# Side-chain replacements in a minibinder against a Streptosporangiales DNA-binding protein

The target was a DNA-binding protein from Streptosporangiales, possibly a single domain of it.

Target sequence: MTFTSPDIPDHEGFAAPVLPTGESAPSAAAFTKTFVGYQAACSCGWTDRRRFPATPEGAKETEYRWWSRHAAPLIAAAPPGELVARSNLLCERITGLAAERPLAALALLSQVESWQRTLLDQAVAQARENGASWAQIGEAMGISKQSAHERFRAQVSS

The site comprised a helix running from about Gly81 to Thr95, with neighbouring loops that included Pro6, Asp7, Pro9, Asp10, Glu12 and Ser43. The binder was a helical minibinder of 94 residues.

Starting design: MSRRKREAEREFKRRVRSLIERVARELGDSDFLDAIESIDELSVDELIKVMSSIVEKHDNERVYQMYNAILRLAARHGLRKPTGPAAQAAARAR

Modelled complex:
Amino acid sequence: MTFTSPDIPDHEGFAAPVLPTGESAPSAAAFTKTFVGYQAACSCGWTDRRRFPATPEGAKETEYRWWSRHAAPLIAAAPPGELVARSNLLCERITGLAAERPLAALALLSQVESWQRTLLDQAVAQARENGASWAQIGEAMGISKQSAHERFRAQVSS
Amino acid sequence: MSRRKREAEREFKRRVRSLIERVARELGDSDFLDAIESIDELSVDELIKVMSSIVEKHDNERVYQMYNAILRLAARHGLRKPTGPAAQAAARAR
């Protein structure tokens, strides 16, 4: 059984069986039907430290841990599906423009490069005003904490 | 087209058909049904163009999520270069 949310489609949670050795499997450890508990895990490689009994109740607690400790923070940080779809639509339209009118596409992409930088600076400033750490900003952007701090140091007070 | 690429395209279209059927069942729009009927005859690029047109007519979260998933699948199967946020997010997911 997997736990999923459409808001985070690249994450499939599951109750990983914990073996007597303390090792947990990414799916049923088919070599044994004996396991000592469950541990929340995700297809992305995330695992919870907390373990629960090998019971139906333990499996439910494990699912709750995936939702509360892994999925919920990801959903809260996920971009809205509509804006992602509209961004993808824009990319498709620019690709078509480039094939038909390449100089027009270049002009537009030059403008996008400029104003997306402004939007990025504004989003970082707002995140900092809301109390986000540089580690959180780095995670949202897929860069290190140090890279985030260095990139935006001159634009916002630390 | 290589045998590996033809196999990837077949699997991609199978998965896309499933996604469209799910949304079509909920919404009943004829555009979704038409896409299903034509899916094997369309190239990957043509299918994405059809889906783009459908998405522009809808203000619905399930339609948005379906469209974003189709683009991620195309990138994962190597059938299109990753473009846009959904494709980039899929490439970076862990």

All structures and binding effects here were computed rather than measured, and may be mistaken. Each mutant was built on, and compared with, the incumbent, the best design up to that point.

## R72Q, R80K and P85K

The mutant carrying R72Q, R80K and P85K was far inferior by the score. Binder Arg72 had packed against target Pro9 and formed a salt bridge with Asp10, whereas neutral glutamine only grazed Pro9. Lys80 preserved the bridge to target Glu92, but Lys85 lost proline's packing against Val84, Ser87 and Asn88. The binder shifted, and new contacts with target Met141 and Gly142 apparently did not compensate.

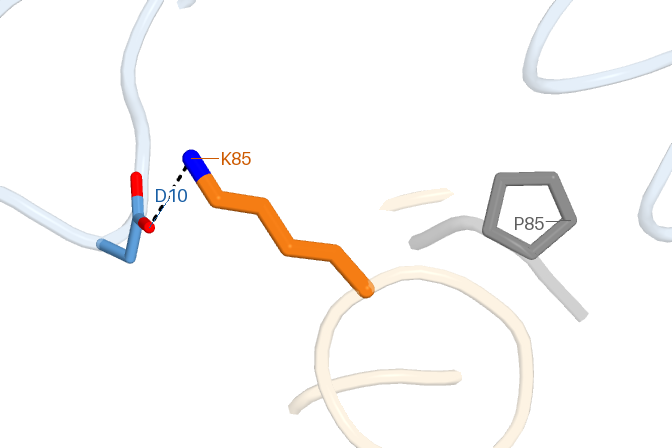
P85K near target Asp10, with the old binder laid onto the new pose; old side chains are gray, new ones orange and target residues blue. Each close-up shows one of several predicted models, with close polar atoms joined by dashes; the discussion ignores those that don't recur across predictions.

## I48K, E56M and Q65I

Together, I48K, E56M and Q65I were predicted to make binding much weaker. No reliable pose emerged. Binder Ile48 and Gln65 had been marginal to the interface, while Glu56 in helix 3 had packed against target Leu89 and paired with Arg93. Methionine cannot form that salt bridge, which may have contributed.

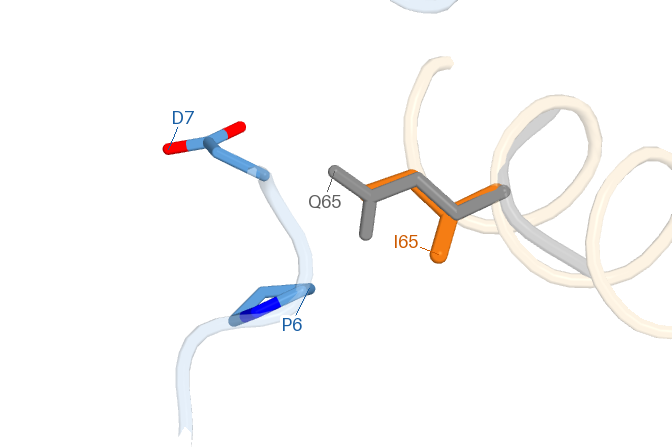
Q65I beside target Pro6 and Asp7, with the mutant laid onto the earlier pose.

## Y67Q, P85Y and A87L

Combining Y67Q, P85Y and A87L gave an inferior score. The ring of binder Tyr67 in helix 4 had covered target Ala85, Asn88 and Leu89; glutamine found no lasting contact. Tyr85 packed against target Pro79 and Val84, leaving Ser87 and Asn88, and binder position 87 stayed off the interface. Binder Asn68 also lost its hydrogen bond to Asn88, suggesting a looser hold on the target helix.

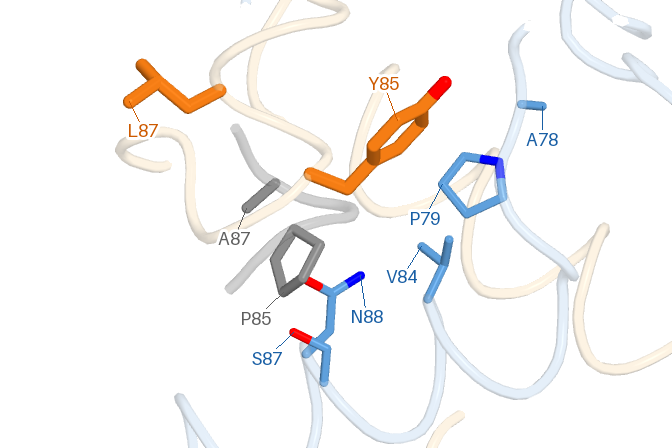
P85Y and A87L with target Pro79, Val84, Ser87 and Asn88.

## Q65M, N68R and G84H

With Q65M, N68R and G84H, the binder was predicted to bind far more weakly. Binder Asn68 had hydrogen-bonded to the backbone of target Gly81 and Ala85 and to Asn88, while packing against Val84 and Ala85. A long arginine probably fitted this close approach badly, although the mutant had no dependable pose and the other replacements could have shared the blame.

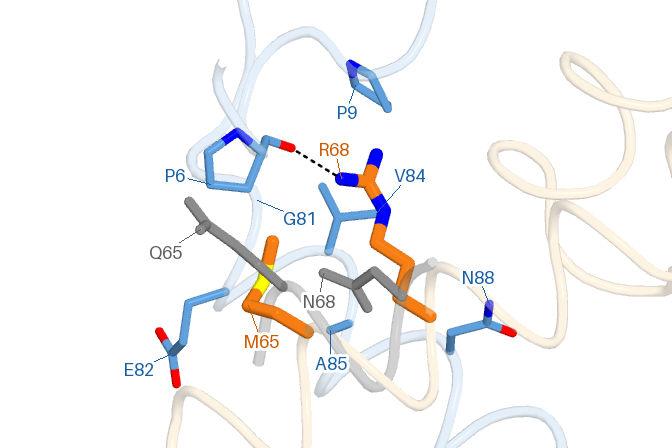
N68R and Q65M with target Pro6, Pro9, Gly81, Val84, Ala85 and Asn88.

## N68Y

N68Y alone was far inferior by the score. Again, the binder could not be placed with confidence. Asparagine's compact amide can both donate and accept hydrogen bonds close to the target helix, and a bulky ring presumably could neither fit there nor reproduce them.

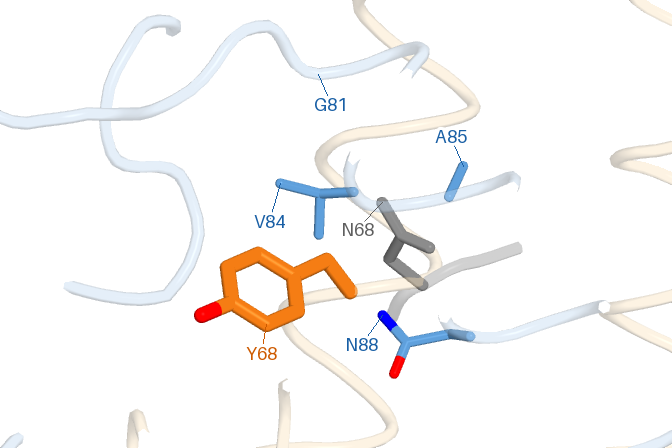
N68Y facing target Gly81, Val84, Ala85 and Asn88.

## Y67L, R80G and A86S

Much weaker binding was predicted for Y67L, R80G and A86S. The pose was too uncertain to show new contacts. Glycine removed the salt bridge from binder loop residue Arg80 to target Glu92, and leucine offered less surface than Tyr67 had laid on the target helix. Either loss might have mattered; binder Ala86 had only brushed Asn88.

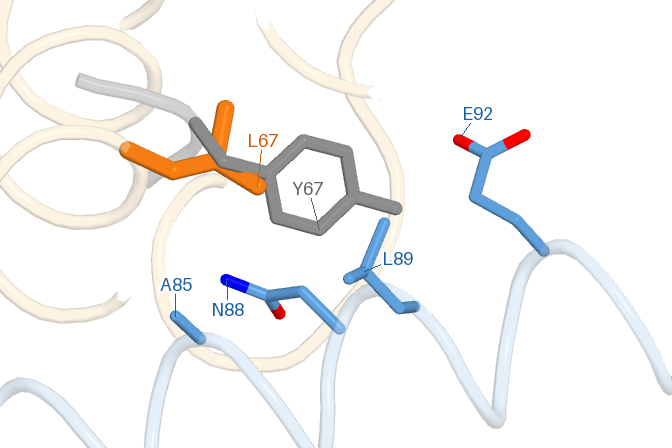
Y67L with target Ala85, Asn88, Leu89 and Glu92.

## E61Y, L71F and A86V

The mutant with E61Y, L71F and A86V was inferior by the score. Individually, the replacements looked favorable. Binder Tyr61 exchanged a like-charge approach to target Asp7 for a hydrogen bond, Phe71 extended leucine's packing from Asn88 to Glu92, and Val86 reached target Val84. However, binder Asn68 lost its hydrogen bond to Asn88, perhaps because larger side chains disturbed the fit.

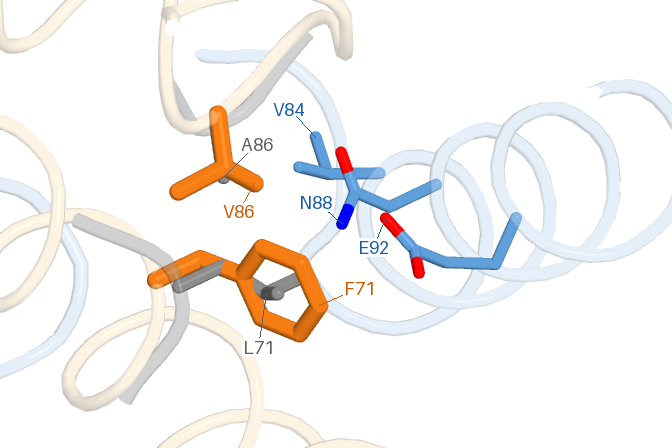
L71F and A86V with target Val84, Asn88 and Glu92.

## T83V

T83V was superior by the score and became the incumbent. In the binder loop before helix 5, a methyl replaced threonine's hydroxyl, and faint contact with target Asn88 and Glu92 became faint contact with Asn88 and Cys91. Binder Glu61 also ceased to sit close to the like-charged target Asp7. These small changes did not clearly explain the gain.

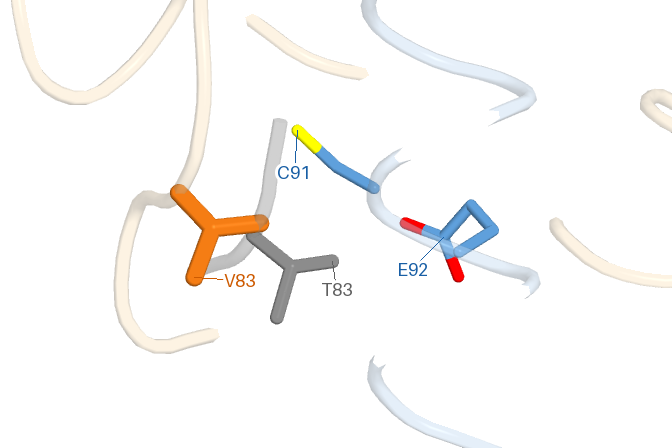
T83V near target Cys91 and Glu92.

## Y64H, Y67H and R76V

Y64H, Y67H and R76V produced a far inferior score. Binder His64 kept tyrosine's packing against target Gly81, Glu82 and Ala85 but lost its hydrogen bond to Arg86, and His67 retained only Leu89. Val76 gave up arginine's contacts with target Asp10 and Cys44. The shorter side chains seemingly cost more than a new salt bridge from binder Asp59 to Arg86 returned.

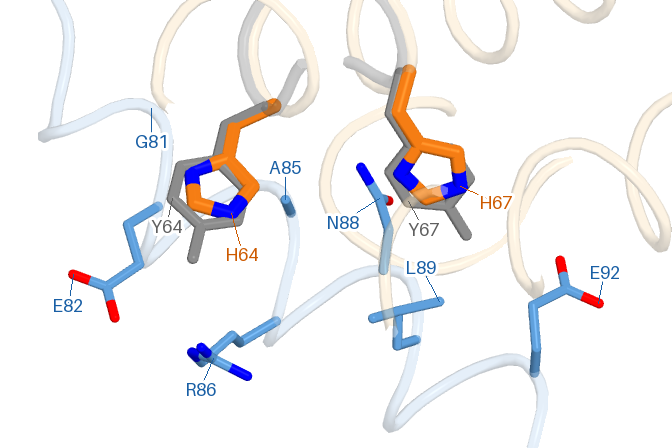
Y64H and Y67H along the target helix, including Gly81, Ala85, Arg86 and Leu89.

## L19I, Q65N and A86S

The mutant with L19I, Q65N and A86S was predicted to bind more tightly, and all three replacements were carried forward. Binder Ile19 in helix 1 extended leucine's packing from target Pro9 to Asp10. Asn65 kept glutamine's contact with Pro9, packed against Asp7 and hydrogen-bonded to the Pro6 backbone. Ser86 hydrogen-bonded to target Asn88 through both backbone and side chain, where alanine had scarcely reached. Binder Arg22 and Glu61 also gained hydrogen bonds to the target backbone, so the benefit may have been shared.

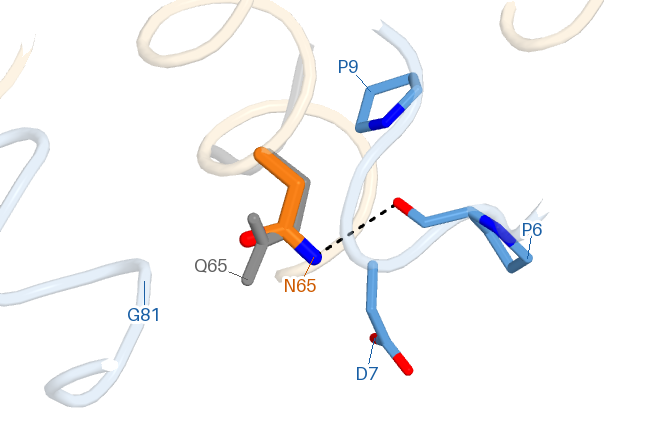
Q65N with target Pro6, Asp7, Pro9 and Gly81.

## N65W

N65W by itself was predicted to weaken binding. Tryptophan merely skimmed target Pro9, losing asparagine's contacts with Pro6 and Asp7. Binder Arg15 lost its hydrogen bonds to target Asp10 and Ser43, and Ile19 came off Pro9. The large ring probably disturbed how the target loop lay against helices 1 and 4.

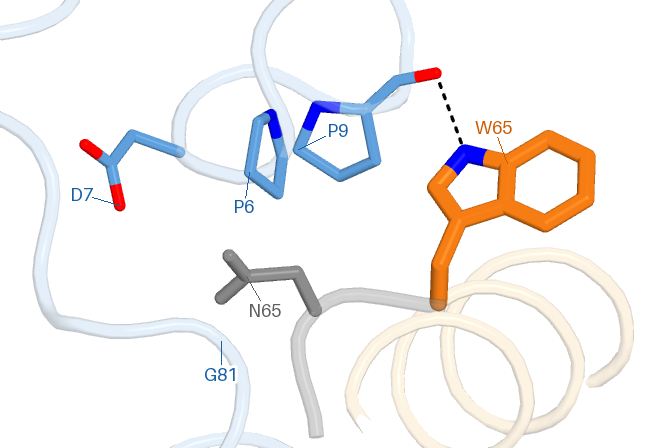
N65W with target Pro6, Asp7, Pro9 and Gly81.

## S52K, R76W and P82G

S52K, R76W and P82G made a mutant superior by the score, which took over as incumbent. Binder Ser52 in helix 3 had hardly reached target Leu89; lysine's long chain packed against Leu89 and Glu92, and its charge paired with Glu92. Trp76 surrendered arginine's hydrogen bond to the target Cys44 backbone, and binder position 82 remained off the interface. Lys52 was a plausible but unisolated source of the gain, as was a new salt bridge from binder Arg14 to target Glu12.

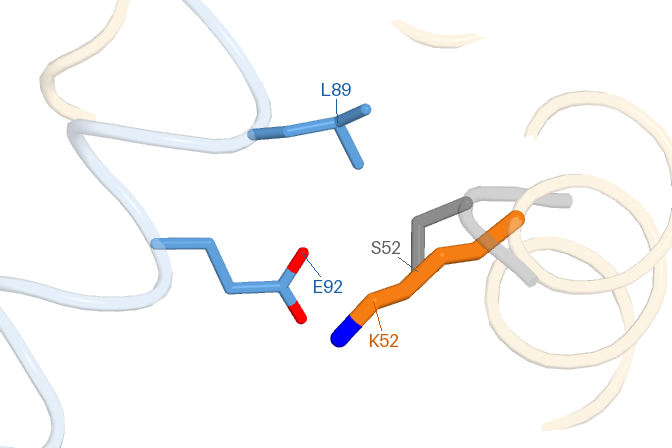
S52K with target Leu89 and Glu92.

## E61D, Y67H and R72P

E61D, Y67H and R72P were together predicted to bind much more weakly. No trustworthy pose remained. Binder Glu61 had hydrogen-bonded to the backbone of target Gly81 and Glu82, perhaps beyond aspartate's reach, and Tyr67 had packed against Leu89. Proline removed the Arg72 salt bridge to target Asp10 and probably distorted helix 4.

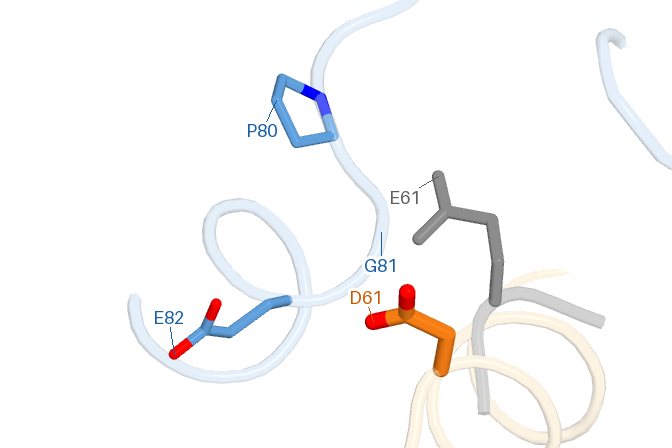
E61D with target Pro80, Gly81 and Glu82.

## N65A, R80Y and R92K

The score was far inferior after N65A, R80Y and R92K. Binder Ala65 touched target Pro6 instead of Pro9, Tyr80 reduced the Glu92 salt bridge to a hydrogen bond, and Lys92, like arginine, made no persistent contact. Binder Arg15 traded Asp10 and Ser43 for Pro9 and Glu12, while Ile19 lost Pro9. Both the lost charge and the rearranged loop contacts may have counted.

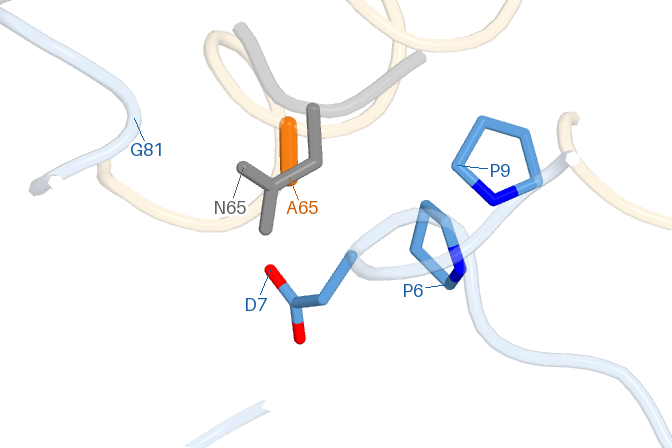
N65A with target Pro6, Asp7, Pro9 and Gly81.

## R15L, R22K and G84Y

R15L, R22K and G84Y led to far weaker predicted binding. Nonpolar Leu15 could not keep arginine's hydrogen bonds to target Ser43 and the Asp10 backbone. Lys22 lost arginine's contacts with target Thr4 and the Pro9 backbone, and Tyr84, like glycine, only grazed the target helix. Helix 1 appeared to have lost much of its grip.

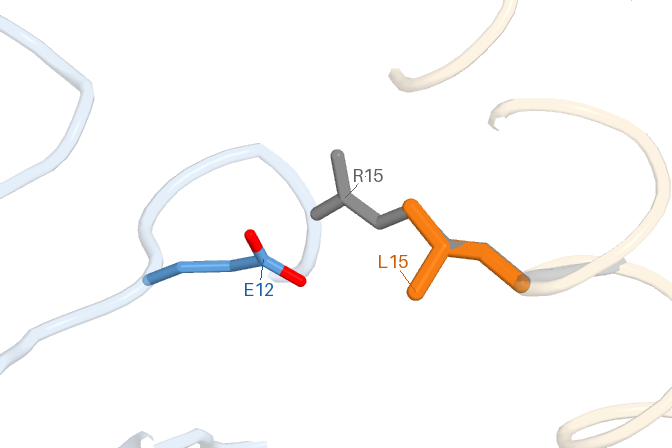
R15L near target Glu12, with the old binder laid onto the new pose.

## The final design and what the target wanted

The best design carried L19I, S52K, Q65N, R76W, P82G, T83V and A86S. It was far superior to the start by the score, with a confidently modelled interface.

Final design: MSRRKREAEREFKRRVRSIIERVARELGDSDFLDAIESIDELSVDELIKVMKSIVEKHDNERVYNMYNAILRLAAWHGLRKGVGPSAQAAARAR

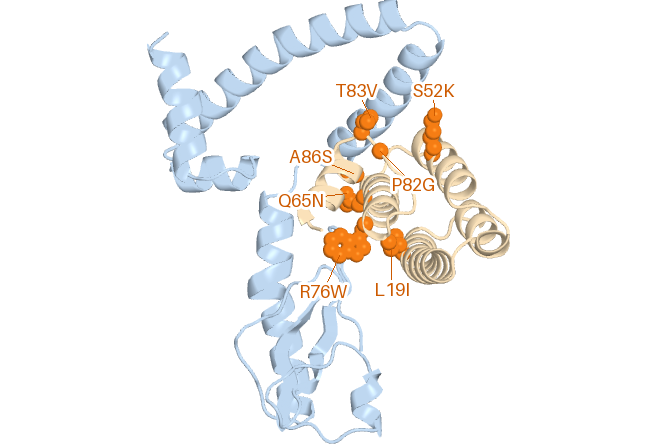
The final complex, with the target pale blue, the binder pale orange and side chains differing from the start as orange spheres.

Against the target helix, the predictions favored a compact amide at binder position 68, flanked by tyrosines at 64 and 67. Binder Pro85 and a small hydroxyl at 86 suited target Asn88, Glu61 reached the backbone of Gly81 and Glu82, and valine outperformed threonine at 83.

Against the target's acidic residues, they favored positive side chains: binder Lys52 and Arg80 for Glu92, Arg72 for Asp10 and Arg14 for Glu12. The loop around target Pro9 was held by binder Arg15, Ile19, Arg22 and Asn65.

The clearest things to avoid, each tested alone, were a bulky tyrosine at 68 and tryptophan at 65. Evidence from combined replacements also argued against shrinking the tyrosines or removing the arginines at 15, 22, 72 and 80, although Arg76 proved replaceable.